# Nanobody variants against hydrogenase expression protein HupH

The target was hydrogenase expression protein HupH from Bacillales.

Target sequence: MKIAYVGAAPKSTEEVERRRSLLQEWSAPGTTIQMAYAKDGPASIESMYEEYLAISGYAKGMVRLEYEGFDAAIVGCAGDPGIDAYRELCTNMLVVGPGMSSFHAAAVLGRKFTLLTVADSMIASSYELIQKSGLASMVTSVRAVNIPVLELAANREETLEKLVRIGREAIEKDRADVLVLGCMSMAFLQVAEDMQKLLEIPVINPAKAALKLAESLASCGLKQSKAAFTVPPKLPSEQANTIEELLIKRENKSTLGESYYDNYL

Starting nanobody, numbered sequentially along the chain: QWQLVESGGGLVQAGGSLRLSCTASGFTSDIFLLGWYRQTAGNEREWVAFISPRGGTVYADSVKGRFTISRDNAKNTVYLQMNSLKPEDTAVYYCAADVREDGDLYEYWGQGTPVTVSS

Here is the predicted structure of the unmutated complex.
Amino acid sequence: MKIAYVGAAPKSTEEVERRRSLLQEWSAPGTTIQMAYAKDGPASIESMYEEYLAISGYAKGMVRLEYEGFDAAIVGCAGDPGIDAYRELCTNMLVVGPGMSSFHAAAVLGRKFTLLTVADSMIASSYELIQKSGLASMVTSVRAVNIPVLELAANREETLEKLVRIGREAIEKDRADVLVLGCMSMAFLQVAEDMQKLLEIPVINPAKAALKLAESLASCGLKQSKAAFTVPPKLPSEQANTIEELLIKRENKSTLGESYYDNYL
Amino acid sequence: QWQLVESGGGLVQAGGSLRLSCTASGFTSDIFLLGWYRQTAGNEREWVAFISPRGGTVYADSVKGRFTISRDNAKNTVYLQMNSLKPEDTAVYYCAADVREDGDLYEYWGQGTPVTVSS
Repeated sequence: MKIAYVGAAPKSTEEVERRRSLLQEWSAPGTTIQMAYAKDGPASIESMYEEYLAISGYAKGMVRLEYEGFDAAIVGCAGDPGIDAYRELCTNMLVVGPGMSSFHAAAVLGRKFTLLTVADSMIASSYELIQKSGLASMVTSVRAVNIPVLELAANREETLEKLVRIGREAIEKDRADVLVLGCMSMAFLQVAEDMQKLLEIPVINPAKAALKLAESLASCGLKQSKAAFTVPPKLPSEQANTIEELLIKRENKSTLGESYYDNYL
Repeated sequence: QWQLVESGGGLVQAGGSLRLSCTASGFTSDIFLLGWYRQTAGNEREWVAFISPRGGTVYADSVKGRFTISRDNAKNTVYLQMNSLKPEDTAVYYCAADVREDGDLYEYWGQGTPVTVSS
């Protein structure tokens, strides 16, 4: 099957290939992984505002990937930003979110889990995602490591040490029996696996959880219900598959480029 | 009176082996992690290897496949078997213990044991 990973913003060719190789290594035999990145977007997502900035790029990617015949696509943010909108836009391609995927995996593996997010600024949106999941009764806490996303890889061992310490606090103080990493950059550092070895409880890698759920559902011939995620009324055909086809745009700004609207935004 | 006592350091030729040991005593609370840091001259201490109470191990990339950490819980002793030593492994090796005391986490270090790998 063909599975895509959709990123919010360009990354270096080296980092893209590193992440692709990890996903390919984790995938089942016969699965092929392709990476798709938006042309522009937030360099990292550390706020609800940046989650929203990423949605347009994700949506364009999902529409294109469905047209190209992909079986599934993974939203490249553990906050699952805008995922229900992409499910409206996609009829045949399965769309999977790492946030929801990891929460449901945690619900199978234990009784109480803690979400380890990247920054304090993500705590509110993390609780919103938890409420949406229906698993709020199984979440004992949300804790932030407070390392900038773009700095997580600069010293992997220091990042691992801090995550192990905050994970231990969640176990001792919050009584967590499963941990969930709330950041895809943490997932691709493979720190979840090392944390699990040291903390001696399950630590869910959200990239692996999303990949395996995508493979599992697609292999069963399952996809999101169009009863739940109805096709937008203005998209009755495959030919109107992009967000830009739905936009009302101002006229070109030739001599009109000095209008009030241009000065507004 | 807590103690972390390291032993087994010394001078060894490149390609050789050493075994470090560290005995933890006098801690009133559970030792969560035991392991090793090392420090080269003019640099910060770097994380080397750690072991959980039930034997889960994690290694720094620079030592994977060459170093093996093990633990004897009955003796509160951790061992670092260092094989295929390189001049870059020359450092002071510190035993470290992560301990939960009074609901907080503390990290304790021993005095260090020097390791010199000659080329």

Every structure and effect on binding described here was computed, not measured.

## The CDR2 and CDR3 loops

The first mutant put glutamate in place of the binder's Gly103, a CDR3 residue that only grazed target Lys173. Predicted affinity was essentially unchanged, and the starting sequence remained the working design. The glutamate also only grazed the lysine, forming no salt bridge despite their opposite charges.

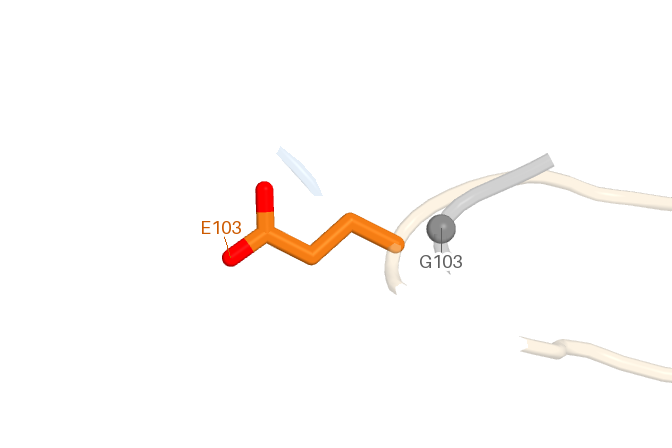
Glutamate (orange) in place of Gly103 (gray), with no target residue (otherwise blue) near enough to draw. These views use one predicted model apiece and draw its polar contacts as dashes; the discussion ignores those that don't recur across predictions.

Tyrosine in place of Val58 was paired with aspartate in place of Glu107. The valine had packed against target Asp194, Lys197 and Leu198, while the glutamate formed a salt bridge with target Arg165 and lay near the like-charged Glu161. This mutant scored far below the working design and was dropped. It could not be placed reliably on the target. A bulky ring may not fit where valine sat, though the pair did not isolate that change.

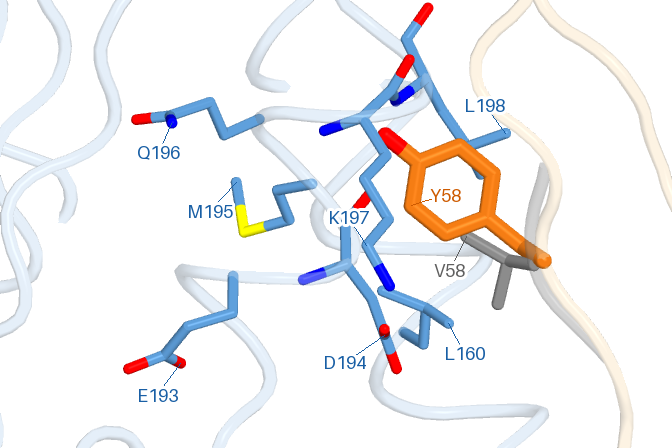
Tyrosine in place of Val58, overlaid on the earlier pose, with target Leu160 and Glu193 through Leu198.

Alanine in place of Gly103 revisited the position bordering target Lys173. The mutant scored level with the working design and was not kept. Alanine made no lasting contact, and the two substitutions together suggested that this position contributed little.

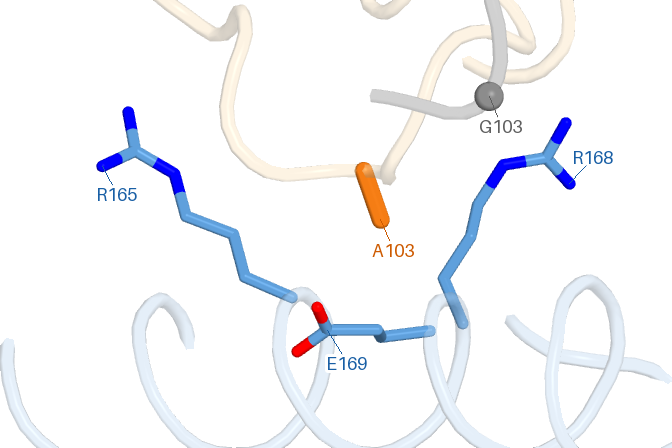
Alanine in place of Gly103, with the old binder overlaid on the new pose near target Arg165, Arg168 and Glu169.

In CDR2, methionine went in place of Ile51, which had brushed target Leu198. Predicted affinity held steady, so isoleucine stayed. Methionine was just as peripheral. Elsewhere the binder gained contacts with target Glu157, Arg168 and Leu198 but lost salt bridges from Asp98 to target Arg165 and from Asp104 to target Lys173, shifts that may have cancelled out.

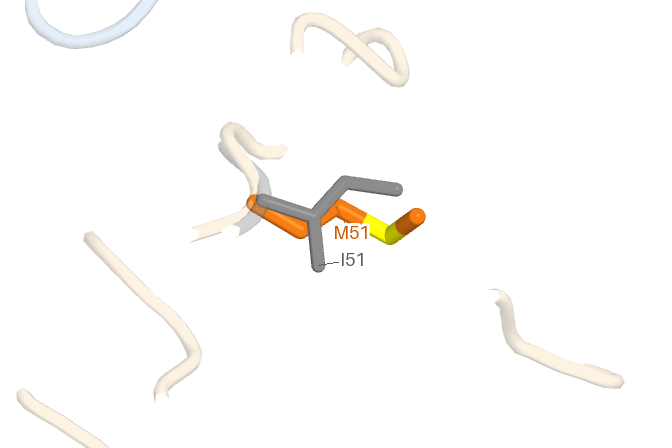
Methionine in place of Ile51, with no target residue close enough to show.

The next mutant combined arginine in place of Pro53, which skimmed target Glu200, with aspartate in place of Glu107, which bridged to target Arg165 beside Glu161. Predicted affinity increased, and both changes entered the working design. Arg53 still hardly reached the target, and Asp107 had no steady contact. The binder's Asp98 switched its salt bridge from target Arg165 to Arg168, and its Trp47 lost packing against target Glu157.

The shorter acid may have eased repulsion from target Glu161, or removing proline may have relaxed CDR2; neither change can take sole credit. Since aspartate was acceptable here, tyrosine at binder position 58 became the likelier cause of the earlier decrease.

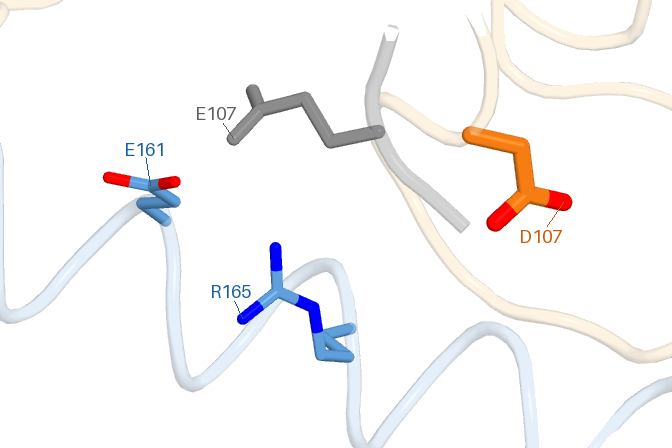
Aspartate in place of Glu107, beside target Glu161 and Arg165.

Proline in place of Gly56 came with alanine in place of Thr57. Both original CDR2 residues lightly touched target Lys197, and the glycine also grazed Leu198. The mutant scored below the working design and was set aside. Proline packed against target Lys197, alanine stayed marginal, and the binder's Phe32 and Trp47 gained packing, so the contacts did not explain the decrease. The loop may have needed glycine's backbone freedom.

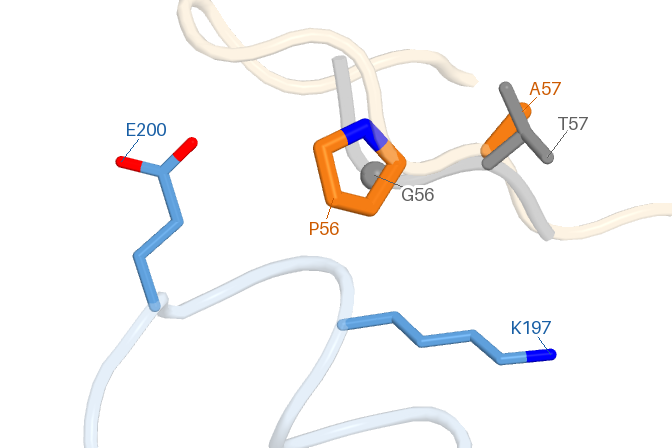
Proline in place of Gly56 and alanine in place of Thr57, with target Lys197 and Glu200.

## Around target Arg168 and Glu200

Glutamate was tried in place of Asp98, the CDR3 residue now paired with target Arg168. This single change increased predicted affinity and was carried forward. Glu98 kept the salt bridge and also packed against the arginine, probably because its extra methylene gave more reach and contact surface. The binder's Phe32 shifted from target Leu199 to Glu172, and its Trp47 regained packing against target Glu157.

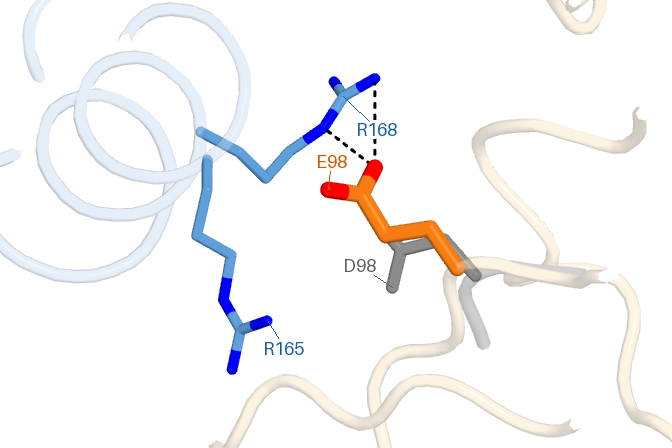
Glutamate in place of Asp98, with target Arg165 and Arg168.

Aspartate then went in place of both Arg54 and Leu105. The CDR2 arginine had packed against target Glu200 and made a backbone hydrogen bond to it, while the CDR3 leucine lay against target Arg168 and Glu169. Predicted affinity decreased sharply, and neither change was kept. No dependable pose emerged. Each new acid would have faced a target glutamate, making repulsion plausible, along with the loss of leucine's nonpolar packing.

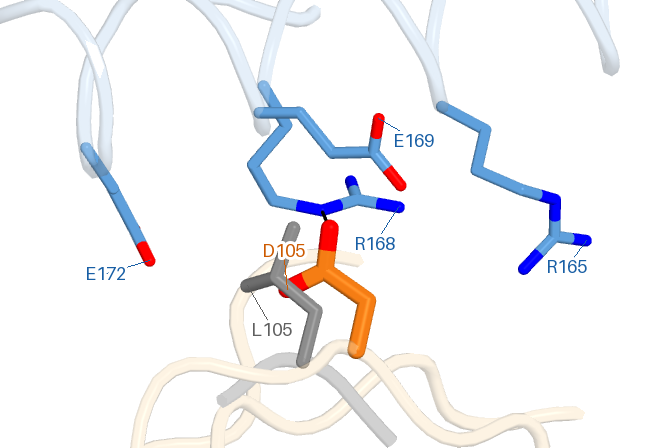
Aspartate in place of Leu105, with target Arg165, Arg168, Glu169 and Glu172.

Another mutant carried isoleucine in place of Phe32 and glycine in place of Ser52. The CDR1 phenylalanine had rested on target Arg168 and Glu172. The serine had hydrogen-bonded to target Glu200 and the backbone of Lys197, while packing against Leu198 and Glu200. The pair scored far below the working design and was discarded. Its binding geometry was uncertain. Losing serine's hydroxyl could account for the result, but the branched isoleucine might also have fitted poorly.

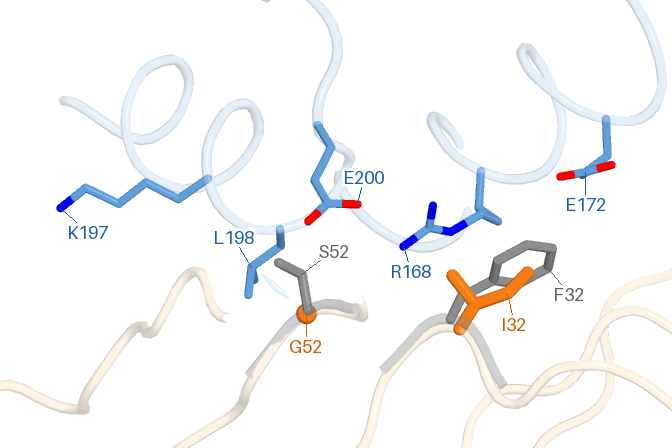
Glycine in place of Ser52 and isoleucine in place of Phe32, with target Arg168, Glu172, Lys197, Leu198 and Glu200.

Asparagine in place of Arg54 and glutamine in place of Leu105 again altered the residues against target Glu200 and against target Arg168 and Glu169, respectively. A large decrease in predicted affinity left the working design as it was. The model settled on no trustworthy pose. Both replacements were neutral, so repulsion alone could not explain the results at these positions. A shared possibility was that position 105 needed a hydrophobic side chain.

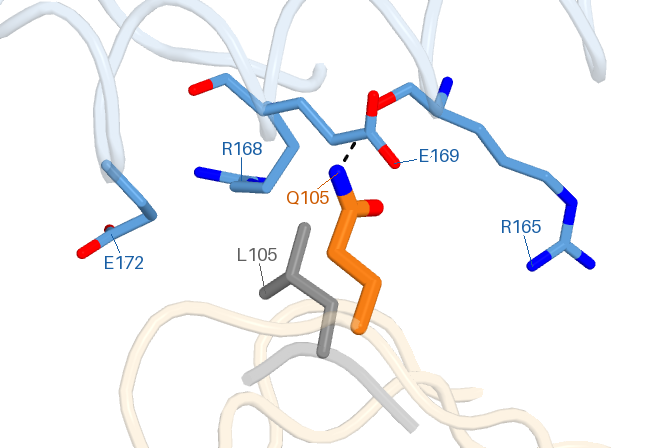
Glutamine in place of Leu105, near target Arg165, Arg168, Glu169 and Glu172.

Aspartate in place of Ser52 altered only the residue that hydrogen-bonded to target Glu200 and the Lys197 backbone. The mutant scored far below the working design, and serine was retained. There was no reliable structure to inspect. However, a carboxylate and a backbone carbonyl both accept hydrogen bonds, and aspartate, like glycine, offers no side-chain donor. Its charge probably also opposed target Glu200.

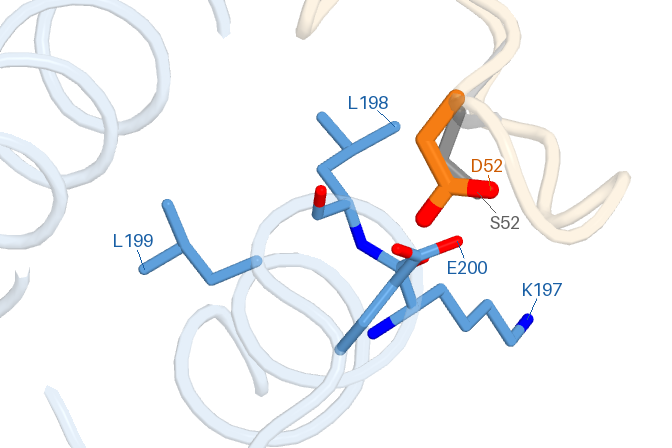
Aspartate in place of Ser52, overlaid on the earlier pose, with target Lys197, Leu198, Leu199 and Glu200.

Leucine in place of Phe32 was combined with isoleucine in place of Leu105. Both old residues had packed against target Arg168, with the phenylalanine also reaching Glu172 and the leucine Glu169. This mutant scored above the working design and replaced it.

Leu32 kept the contact with target Arg168. Ile105 packed against target Arg165, Arg168 and Glu172 and made a backbone hydrogen bond to Arg165, while the binder's Trp47 lost its packing against target Glu157. Aliphatic side chains can lie along the nonpolar stems of charged residues, and this pair may have fitted them better, although the two contributions were not separated.

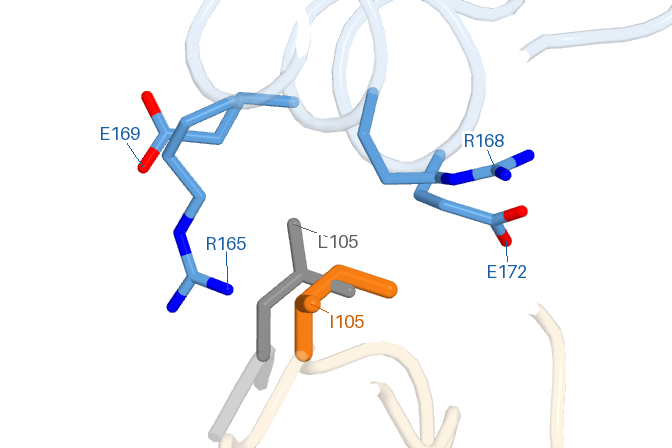
Isoleucine in place of Leu105, among target Arg165, Arg168, Glu169 and Glu172.

## Polar contacts across the loops

Glutamine went in place of Arg54, which had packing and a backbone hydrogen bond with target Glu200. Predicted affinity stayed about the same, and arginine remained. Glutamine preserved both interactions, suggesting that a positive charge was unnecessary here.

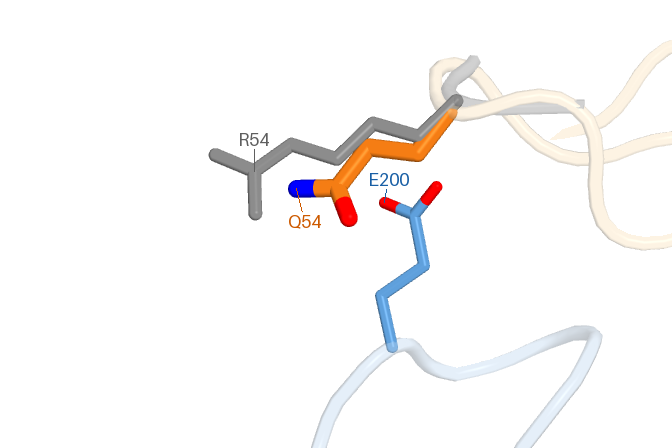
Glutamine in place of Arg54, beside target Glu200.

Tyrosine in place of Arg54, at that same contact with target Glu200, was tested with serine in place of Asp107, which by now formed a salt bridge with target Arg165. Predicted affinity decreased steeply, and the mutant was dropped. Tyrosine maintained the arginine's contacts and the binder's Trp47 gained packing against target Leu160, but serine had no stable partner. The missing salt bridge was the most visible explanation, though a cost from tyrosine could not be excluded.

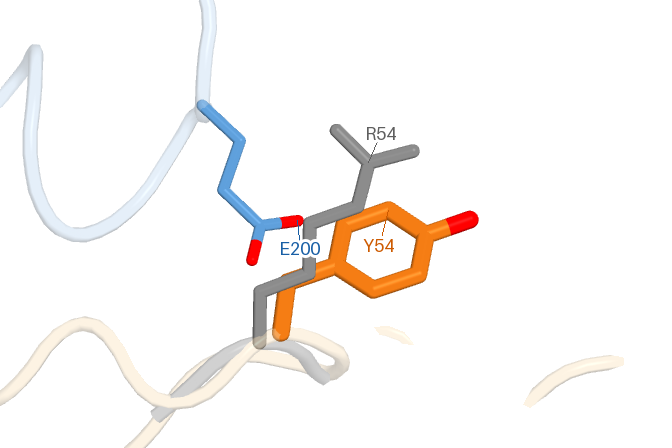
Tyrosine in place of Arg54, beside target Glu200.

Aspartate in place of Leu32 accompanied tryptophan in place of Glu98. Both old residues had packed against target Arg168, and the glutamate also formed a salt bridge with it. The mutant scored far below the working design and was not adopted.

Asp32 took over the salt bridge, while Trp98 packed against target Glu161, Val164 and Arg165. However, the binder's Arg100 now lay near the like-charged target Arg168, and its Ile105 lost packing against target Glu172. The new contacts apparently did not compensate for disturbing CDR3 or for removing a hydrophobic side chain from CDR1.

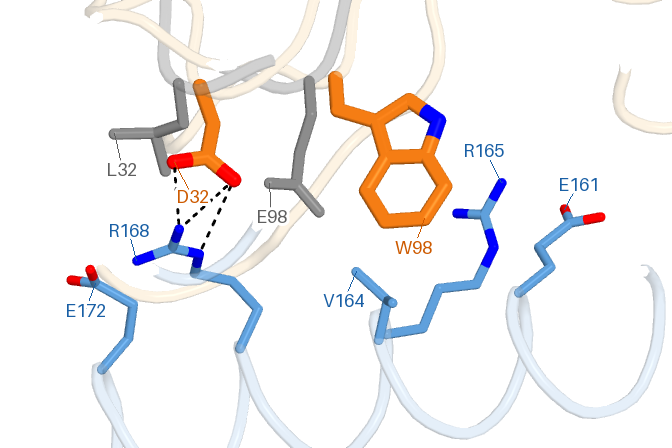
Tryptophan in place of Glu98 and aspartate in place of Leu32, with target Glu161, Val164, Arg165, Arg168 and Glu172.

Asparagine in place of Ser52 was paired with glutamate in place of Asp104. The serine had engaged target Lys197, Leu198 and Glu200, and the aspartate had formed a salt bridge with target Lys173. Predicted affinity decreased greatly, so neither change was retained.

Asn52 still bonded to the backbone of target Lys197 but lost the hydrogen bond to Glu200 and the packing against Leu198. The binder's Arg54 exchanged its backbone hydrogen bond to target Glu200 for a salt bridge, and Glu104 only brushed target Lys173. Both replacements may have been too long for their sites, and either could have driven the decrease.

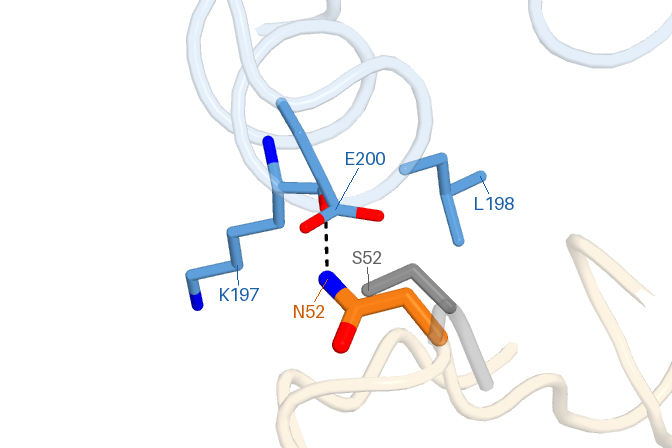
Asparagine in place of Ser52, with target Lys197, Leu198 and Glu200.

## The interface as a whole

The best design overall carried leucine in place of Phe32, arginine in place of Pro53, glutamate in place of Asp98, isoleucine in place of Leu105 and aspartate in place of Glu107. Its predicted affinity was far above that of the starting nanobody, and its interface was modelled with confidence.

Final sequence: QWQLVESGGGLVQAGGSLRLSCTASGFTSDILLLGWYRQTAGNEREWVAFISRRGGTVYADSVKGRFTISRDNAKNTVYLQMNSLKPEDTAVYYCAAEVREDGDIYDYWGQGTPVTVSS

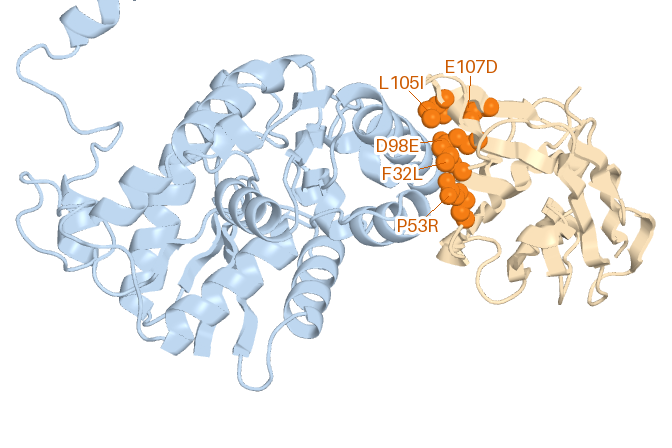
The final complex, with the target pale blue, the binder pale orange and the side chains that differ from the start as orange spheres.

Along the target's charged helix from Arg165 to Lys173, the predictions favored complementary charges combined with aliphatic packing. Binder Glu98, Arg100, Asp104 and Asp107 paired with target Arg168, Glu172, Lys173 and Arg165, respectively, while binder Leu32 and Ile105 packed against target Arg168. Of these preferences, only glutamate over aspartate at position 98 was isolated by a single change.

From target Asp194 to Glu200, the predictions favored a small, neutral hydrogen-bond donor, serine, at binder position 52, and probably a compact hydrophobic residue such as valine at 58. Position 54 held its backbone hydrogen bond with either arginine or glutamine at similar predicted affinity. Binder Leu33 against target Leu198, and framework Tyr37 and Trp47 against target Glu161, also formed part of the interface but were never varied.

The changes tried at binder positions 51 and 103 offered no predicted gain. The predictions argued most directly against aspartate at 52. With less certainty, because the changes came in pairs, they also disfavored glycine or asparagine there, polar residues at 105, bulky aromatics at 58 or 98, proline at 56, and losing the salt bridges at 104 or 107.